The starting design is an 87-residue helical minibinder, modelled against a bacterial CopZ zinc binding domain-containing protein.

Target: MEERAPSHESCCKIKTTTCPCPVCGNAGRKVTALTLDQHVPQHLRASIGEDAAFCLNPECEVVYCNPQGFVIKRGETLRLITIKDAGDEVLVCYCFEHSRGDLRRDIVKTGTTDIPERIRAQVKAGVCDCERKNPQGACCLGNVTAAINEIKGEIS

Starting design: SEEEIKKQFKKLVKKYDKLLKKQKTKKGKKKVQKKFLAELQKIYDENAEDADDFYFMFQILIYYIYVYGDEFDLDFILEIYNHFKNQ

Backbone model:
């Protein structure tokens, strides 16, 4: 483990305020060029710039926005987005490429999944790069946990 | 601050990982788990004001659970998630 914890500057009492989403009005979470380079196609990359935020509202079609009002919507990114796109092919972990379908197959077959334990082992081995690979620029484990909870609720 | 919350979460997870490891029965583990939730609730009450704060704090917490909480099984992790997502 090269770092003790994510290096983000925000306090939990201070909301990310890079830009309000021009569609839904919610505040976004700031992302870095590492995230944008990974997920924004070349023809949009200059337009979104270096001061962009991820829209955290799962009901909003906006993925990225910037203070100038430019938006990148669902379907315009290089990869499908965990909290924006539907379907079992959508990834919940981009570092190790686990999908909702992977979780569903495990849970349907056994009532549980060992995917979180496999991610744990890889994180402890220092091979996780979630800040770059996750479209949200953050650790994927929360999305994985949420997805497991949702899938278990759908089956039971 | 975020750094203070990280320190609190790291310390709390490491403490309860050791306590859970010592338990020999399911009943004993459940008692320790309830104590963990109570202490965690105090940290949330002192620092979280809305749903965005919960989401952010959970993202911090879950990292420490996965790195330092070997005795935190999936059922308990889901219990933690469900307890706080309904705040």
């Amino acid at each position: 483990m090269e770092e003790r914890a994510p290096s983000h500057e925000s306090c939990c009492k201070i909301k990310t305020t890079t830009c309000p989403c021009p569609v839904c009005g919610n505040a976004g979470r700031k992302v870095t060029a590492l995230t944008l380079d990974q997920h924004v196609p070349q023809h949009l990359r200059a337009s979104i710039g270096e001061d962009a935020a991820f829209c955290l509202n799962p009901e909003c079609e906006v993925v990225y926005c910037n203070p100038q009002g430019f938006v990148i919507k669902r379907g315009e990114t290089l990869r499908l987005i965990t909290i924006k796109d539907a379907g079992d092919e959508v990834l919940v972990c981009y570092c190790f490429e686990h999908s909702r379908g992977d979780l569903r197959r495990d849970i349907v077959k056994t009532g549980t999944t060992d995917i979180p334990e496999r991610i744990r082992a890889q994180v402890k081995a220092g091979v996780c790069d979630c800040e770059r690979k996750n479209p949200q620029g953050a650790c994927c484990l929360g999305n994985v946990t949420a997805a497991i909870n949702e899938i278990k609720g759908e089956i039971s | 601050s975020e750094e203070e919350i990280k320190k609190q979460f790291k310390k709390l997870v490491k403490k309860y990982d050791k306590l859970l490891k010592k338990q020999k029965t399911k009943k004993g583990k459940k008692k320790v788990q309830k104590k963990f939730l109570a202490e965690l609730q105090k940290i949330y009450d002192e620092n979280a004001e809305d749903a965005d704060d919960f989401y952010f704090m959970f993202q911090i917490l879950i990292y420490y659970i996965y790195v330092y909480g070997d005795e935190f099984d999936l059922d308990f992790i889901l219990e933690i998630y469900n307890h706080f997502k309904n705040q």

The binder sits on the target through its third and fourth helices. On helix 3, F56 lies against target R29, F58 against target G142 and T145, I62 against target L141, and Y66 against target P116, R120 and L141. In the following loop, D70 forms a salt bridge with target K124. On helix 4, L78, Y81 and N82 gather around target N149.

All structures and binding changes here are computed predictions, not measurements. Each variant is built on, and compared with, the running best. Residues belong to the binder unless marked as the target's.

What do D52Y and Y63H do to the starting design?

Result: Predicted binding is improved, and this becomes the running best. On helix 3, D52 only grazes target K15, and Y52 finds no steady partner. The smaller H63 gives up the tyrosine's contact with target A5 and brushes target C139. The binder shifts, losing backbone hydrogen bonds from I65, G69 and F72 to target R120. These contacts do not explain the gain.

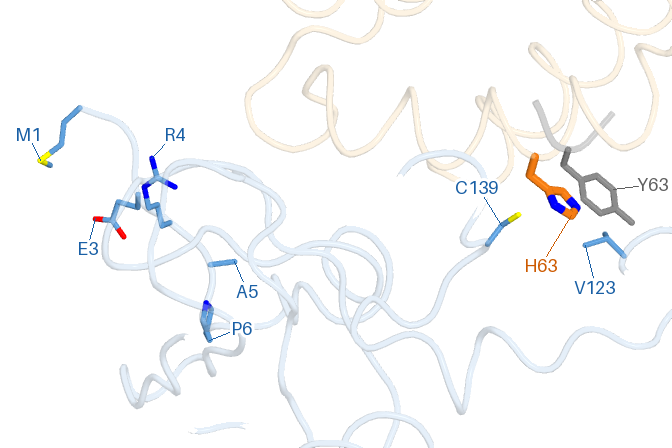
Y63H near target A5, V123 and C139, with the old side chain gray, the new one orange and target residues blue. The close-ups each come from a single predicted structure, whose polar contacts are dashed; the text counts only contacts that most of the models share.

How do Y52I and Q59A fare?

Result: The variant is expected to be a weaker binder. I52 makes slight contact with target A27. Further along helix 3, Q59 skims target R29, L56 and Q136, while the short alanine skims target I14 and R29. The backbone bonds to target R120 return, so those alone do not ensure a better prediction.

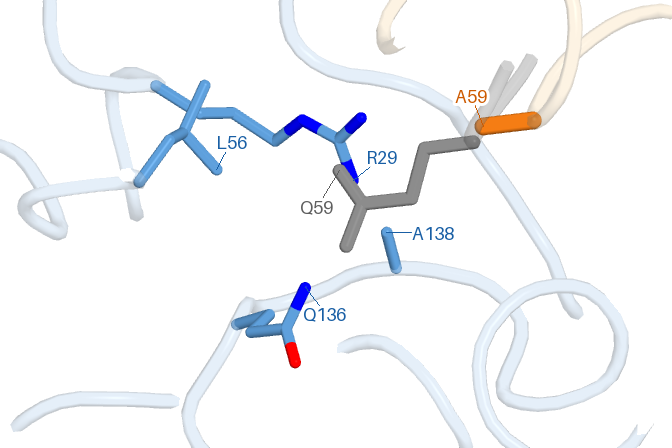
Q59A with target R29, L56 and Q136.

What happens with E49K, F56E and I60M?

Result: Predicted binding is improved, and all three mutations join the running best. F56 rests against target T18, R29 and L56. Glutamate keeps the contact with target L56 and forms a salt bridge with target R29, while Y52 now hydrogen-bonds to target N26. K49, in a loop, brings a like charge near target K15, and position 60 has no steady contact before or after. The charge pairing is a plausible cause, but it is not tested alone.

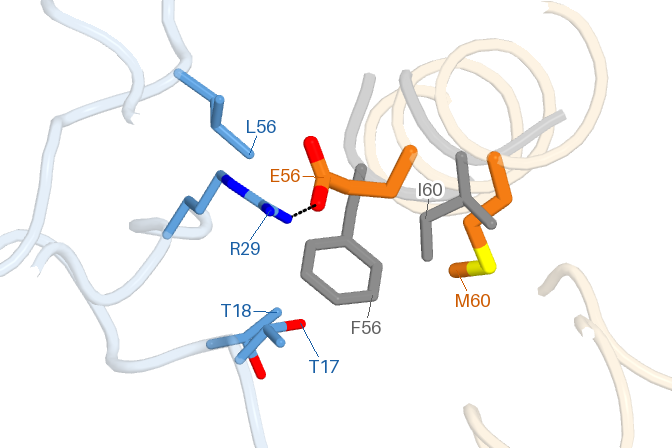
F56E and I60M with target T18, R29 and L56.

What is the effect of D17N, Q59N and L78V?

Result: Predicted binding is sharply reduced. L78 on helix 4 reaches target I148, N149 and K152, whereas the shorter valine keeps only target N149. N59 loosens the glutamine's contact with target G142, and position 17 on helix 1 has no steady contact either way. A new salt bridge from D75 to target K152 does not compensate.

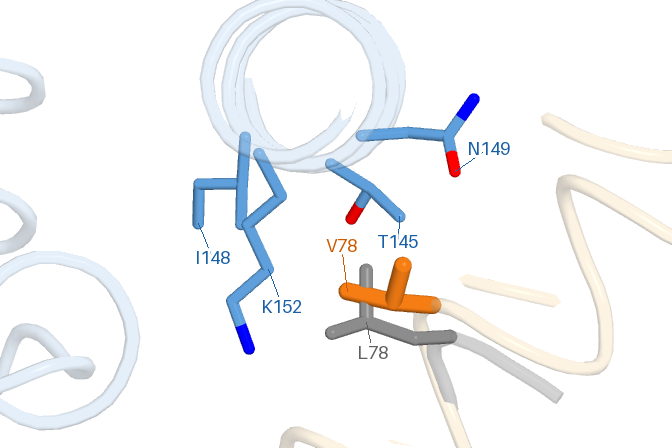
L78V with target I148, N149 and K152.

And if A38K accompanies Q59N and L78V?

Result: This too is expected to be a much weaker binder. Position 38 on helix 2 makes no steady contact as alanine or lysine. N59 and V78 give up the same packing as before, which points to one or both of them.

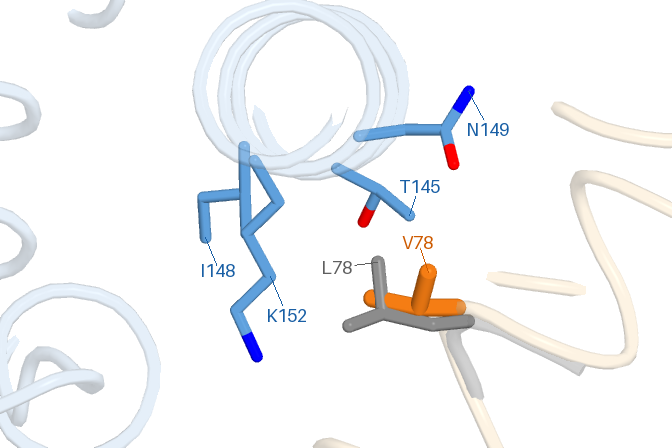
L78V beside target T145, I148, N149 and K152.

What does L78V do alone?

Result: Predicted binding is greatly reduced, so this mutation is enough to cause a large loss. Valine is hydrophobic like leucine, but it is a carbon shorter and less suited to helices. It probably fails here because it cannot reach target I148 and the hydrocarbon stem of target K152.

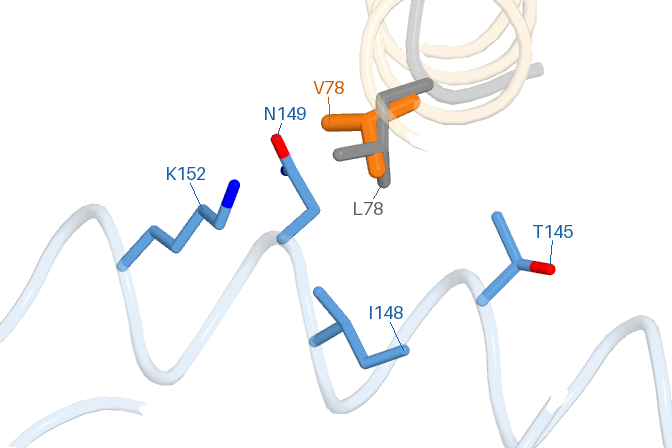
The single mutation L78V with target I148, N149 and K152.

How does helix 3 respond to D53E, I62K and I65T?

Result: Predicted binding is greatly reduced, and the binder can no longer be placed reliably. In the running best, D53 pairs with target K15, I62 lies against target L141 and G142, and the I65 backbone bonds to target R120. A charged lysine facing a hydrophobic patch is a likely culprit, though the other mutations may contribute.

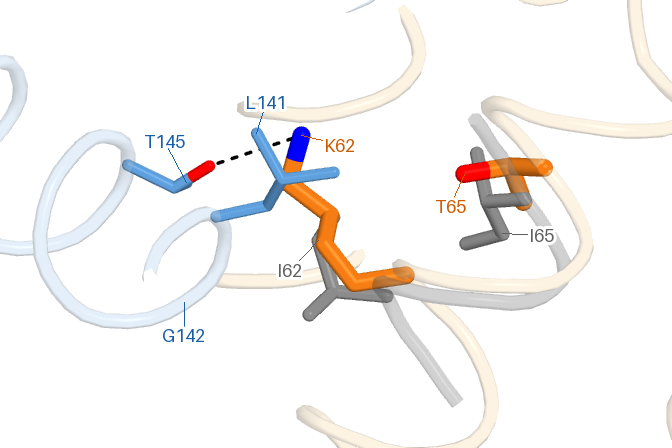
I62K and I65T with target L141, G142 and T145.

What follows from D53I, D70Q and N82Q?

Result: Predicted binding is essentially unchanged, and the running best stays. I53 loses the salt bridge to target K15, and Q70 loses those to target R120 and K124. Q82 keeps the hydrogen bond to target N149 and adds packing there. Elsewhere, E2 engages target K13 and I14, while Y52 lets go of target N26. Either these salt bridges matter little or the new contacts offset their loss.

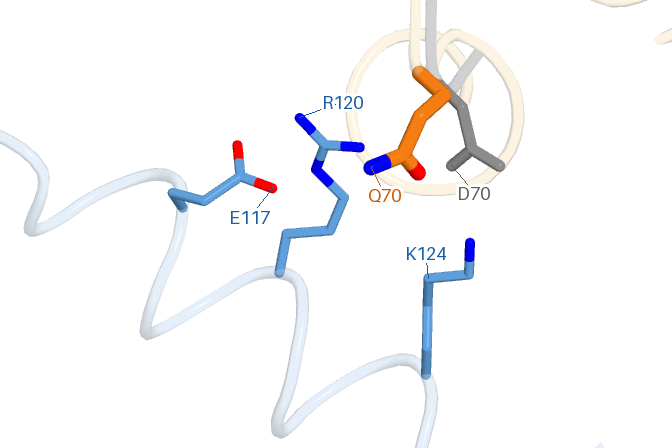
D70Q with target E117, R120 and K124.

What about E2D, L74P and L78F?

Result: A far weaker binder is expected. D2 on helix 1 loses the glutamate's contact with target T17. P74 drops the leucine's light contacts around target I148, and proline may distort helix 4. F78 still meets target I148 and N149 but trades target K152 for T145. With Y52 also losing contacts, the damage cannot be pinned on phenylalanine.

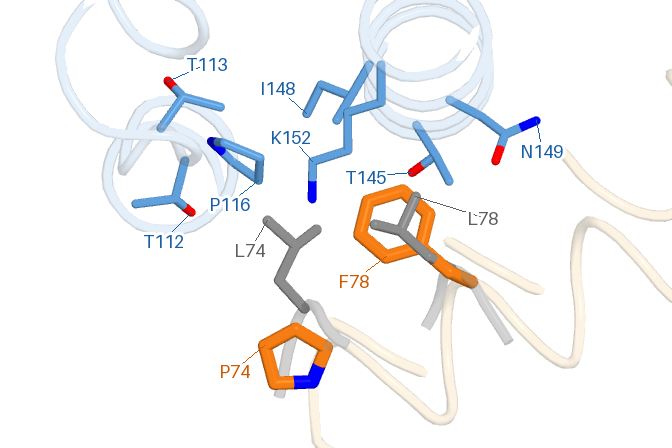
L78F and L74P with target P116, T145, I148, N149 and K152.

How does N47Y combine with L78V?

Result: Predicted binding is reduced. V78 again keeps only target N149, and Y52, Y55 and F58 lose contacts, although D75 pairs with target K152. The drop is smaller than with L78V alone. Position 47 on helix 2 has no steady contact as either residue, so why it softens the loss is unclear.

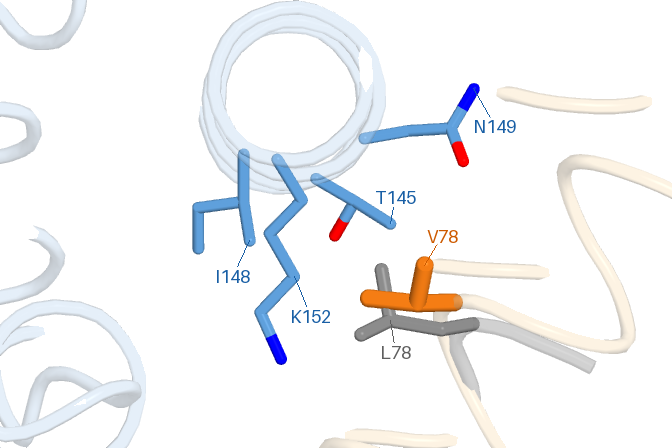
L78V with target T145, I148, N149 and K152.

What does F54R do on its own?

Result: The variant is expected to be a stronger binder and becomes the running best. Neither side chain at this helix 3 position makes steady contact with the target. Elsewhere, K6 and H63 gain hydrogen bonds to the backbone of target C12 and H8 respectively, and Y64 settles against target C12. The effect appears indirect, perhaps through a change in how the helices sit.

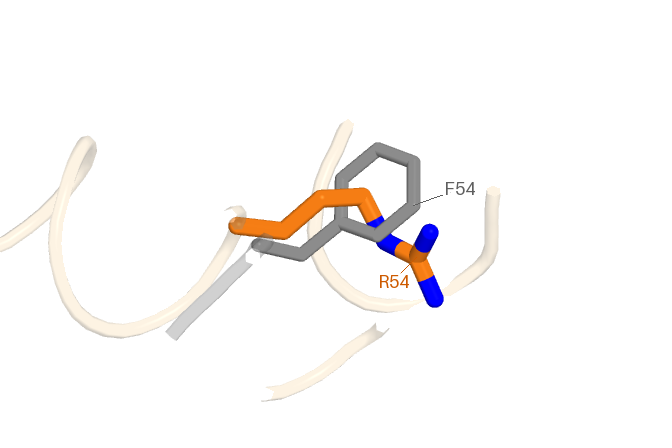
F54R, with no target residue near enough to be drawn.

What if Y52D restores the starting aspartate?

Result: Predicted binding is reduced. Y52 hydrogen-bonds to target N26 and spreads across target N26, A27, L56 and N57. Aspartate holds only target A27, including a bond to its backbone. Tyrosine probably suits this loop surface because it combines a broad ring with a polar tip.

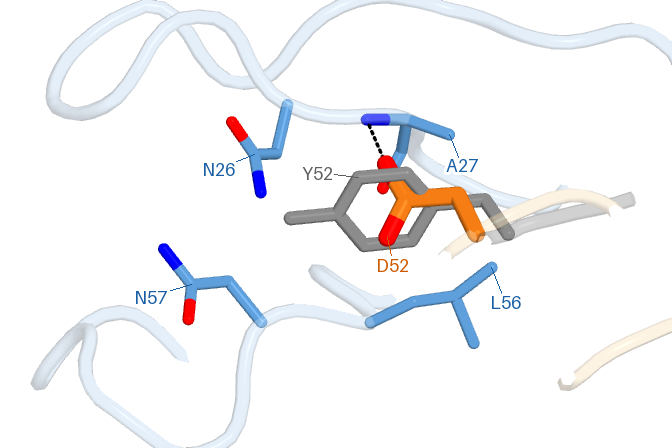
Y52D with target N26, A27, L56 and N57.

How do E56D, Q59R and Y66F fare together?

Result: Predicted binding is strongly reduced. D56 keeps the salt bridge to target R29 but no longer reaches target L56. R59 leaves target G142 and puts a positive charge beside target R29. F66 preserves the tyrosine's contacts, so repulsion at 59 and lost packing at 56 are the likelier causes.

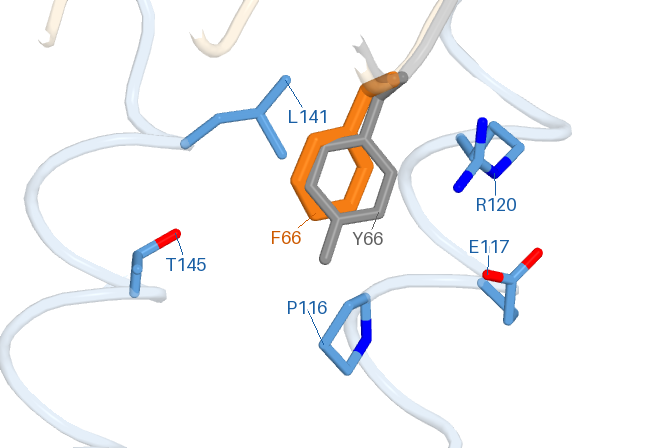
Y66F with target P116, R120 and L141.

What comes of Y52R, E56F and Y66W?

Result: This is expected to be a much weaker binder. R52 only brushes target T16 and A27, and F56 leaves target R29 and L56 for target I14. Y55 also loses its hydrogen bonds to target Q136 and N143. W66 keeps the tyrosine's contacts and adds target E117 and a hydrogen bond to target T145, but any benefit is outweighed.

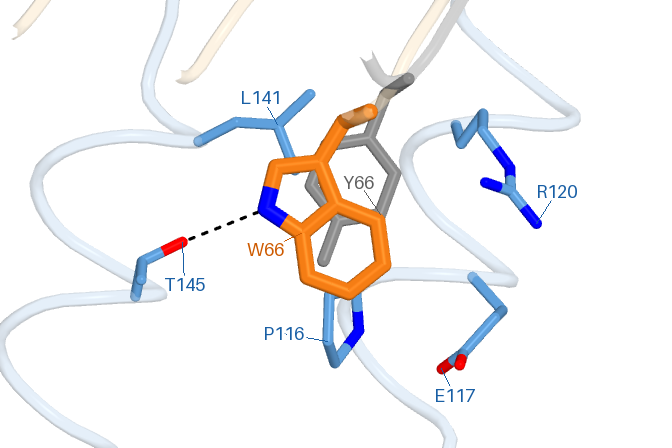
Y66W with target P116, E117, R120, L141 and T145.

What do E56R, Q59N and D70L change?

Result: Predicted binding is reduced. R56 still lies against target L56 but cannot pair with the positive target R29. N59 only skims target G142 and N143, and L70 gives up the salt bridges to target R120 and K124. Since an earlier variant tolerates losing those bridges, positions 56 and 59 are suspects, though leucine at 70 may carry its own cost.

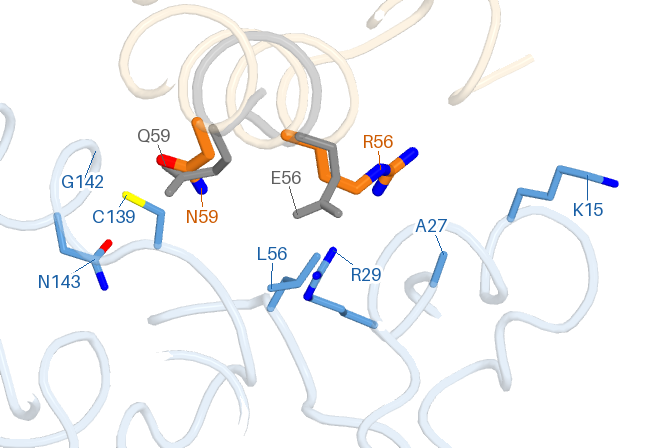
E56R and Q59N with target R29, L56, G142 and N143.

What is the effect of Y68W?

Result: Predicted binding stays about level, and the mutation is not kept. At the end of helix 3, Y68 grazes target H8 and E9, and the larger tryptophan rests more fully on target E9. Meanwhile, H63 loses its bond to target H8 and Y64 leaves target C12, so gains and losses may cancel.

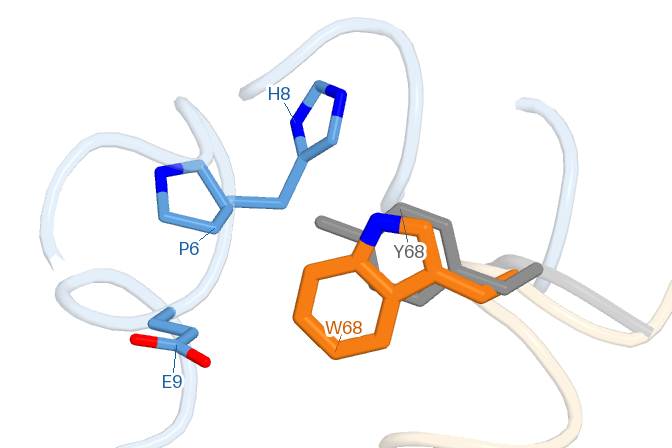
Y68W with target P6, H8 and E9.

How do Q59L and Y64R fare?

Result: A weaker binder is expected. L59 makes only glancing contacts around target G142, where glutamine sits snugly, and R64 loses the aromatic contact with target C12. K6, Y52 and Y55 also lose contacts. Either mutation could be responsible.

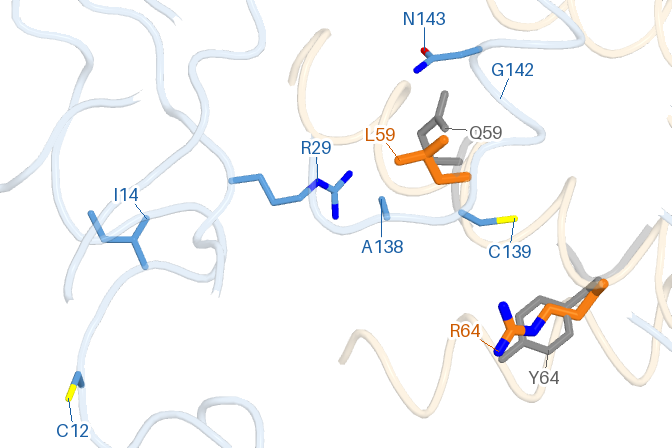
Q59L and Y64R with target C12, R29 and G142.

The best design overall carries E49K, D52Y, F54R, F56E, I60M and Y63H. Its predicted binding is greatly improved over the start, and its interface is modelled with confidence.

Final design: SEEEIKKQFKKLVKKYDKLLKKQKTKKGKKKVQKKFLAELQKIYDENAKDAYDRYEMFQMLIHYIYVYGDEFDLDFILEIYNHFKNQ

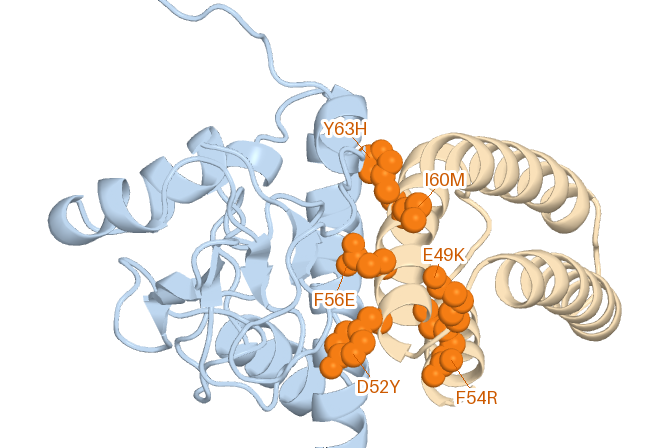
The whole final complex, with the target pale blue, the binder pale orange and side chains that differ from the start as orange spheres.

The predictions favor a binder that covers the target helix from L141 to K152 with well-fitting, largely hydrophobic side chains: F58, I62, L74, L78 and Y81, with Y66 alongside and N82 hydrogen-bonding to target N149. Leucine at 78 has the clearest support. They also favor tyrosine at 52 against the target N26 loop, and arginine over phenylalanine at 54, apparently for indirect reasons.

On evidence from combined mutations, position 56 suits an acid long enough to reach both target R29 and L56, and position 59 suits glutamine against target G142. H63 and Y64 cover the region around target H8 and C12, while the salt bridges at 53 and 70 appear more negotiable. The predictions argue against shortening 52 or 78 and, less directly, against positive charge beside target R29, lysine facing target L141 and proline in helix 4.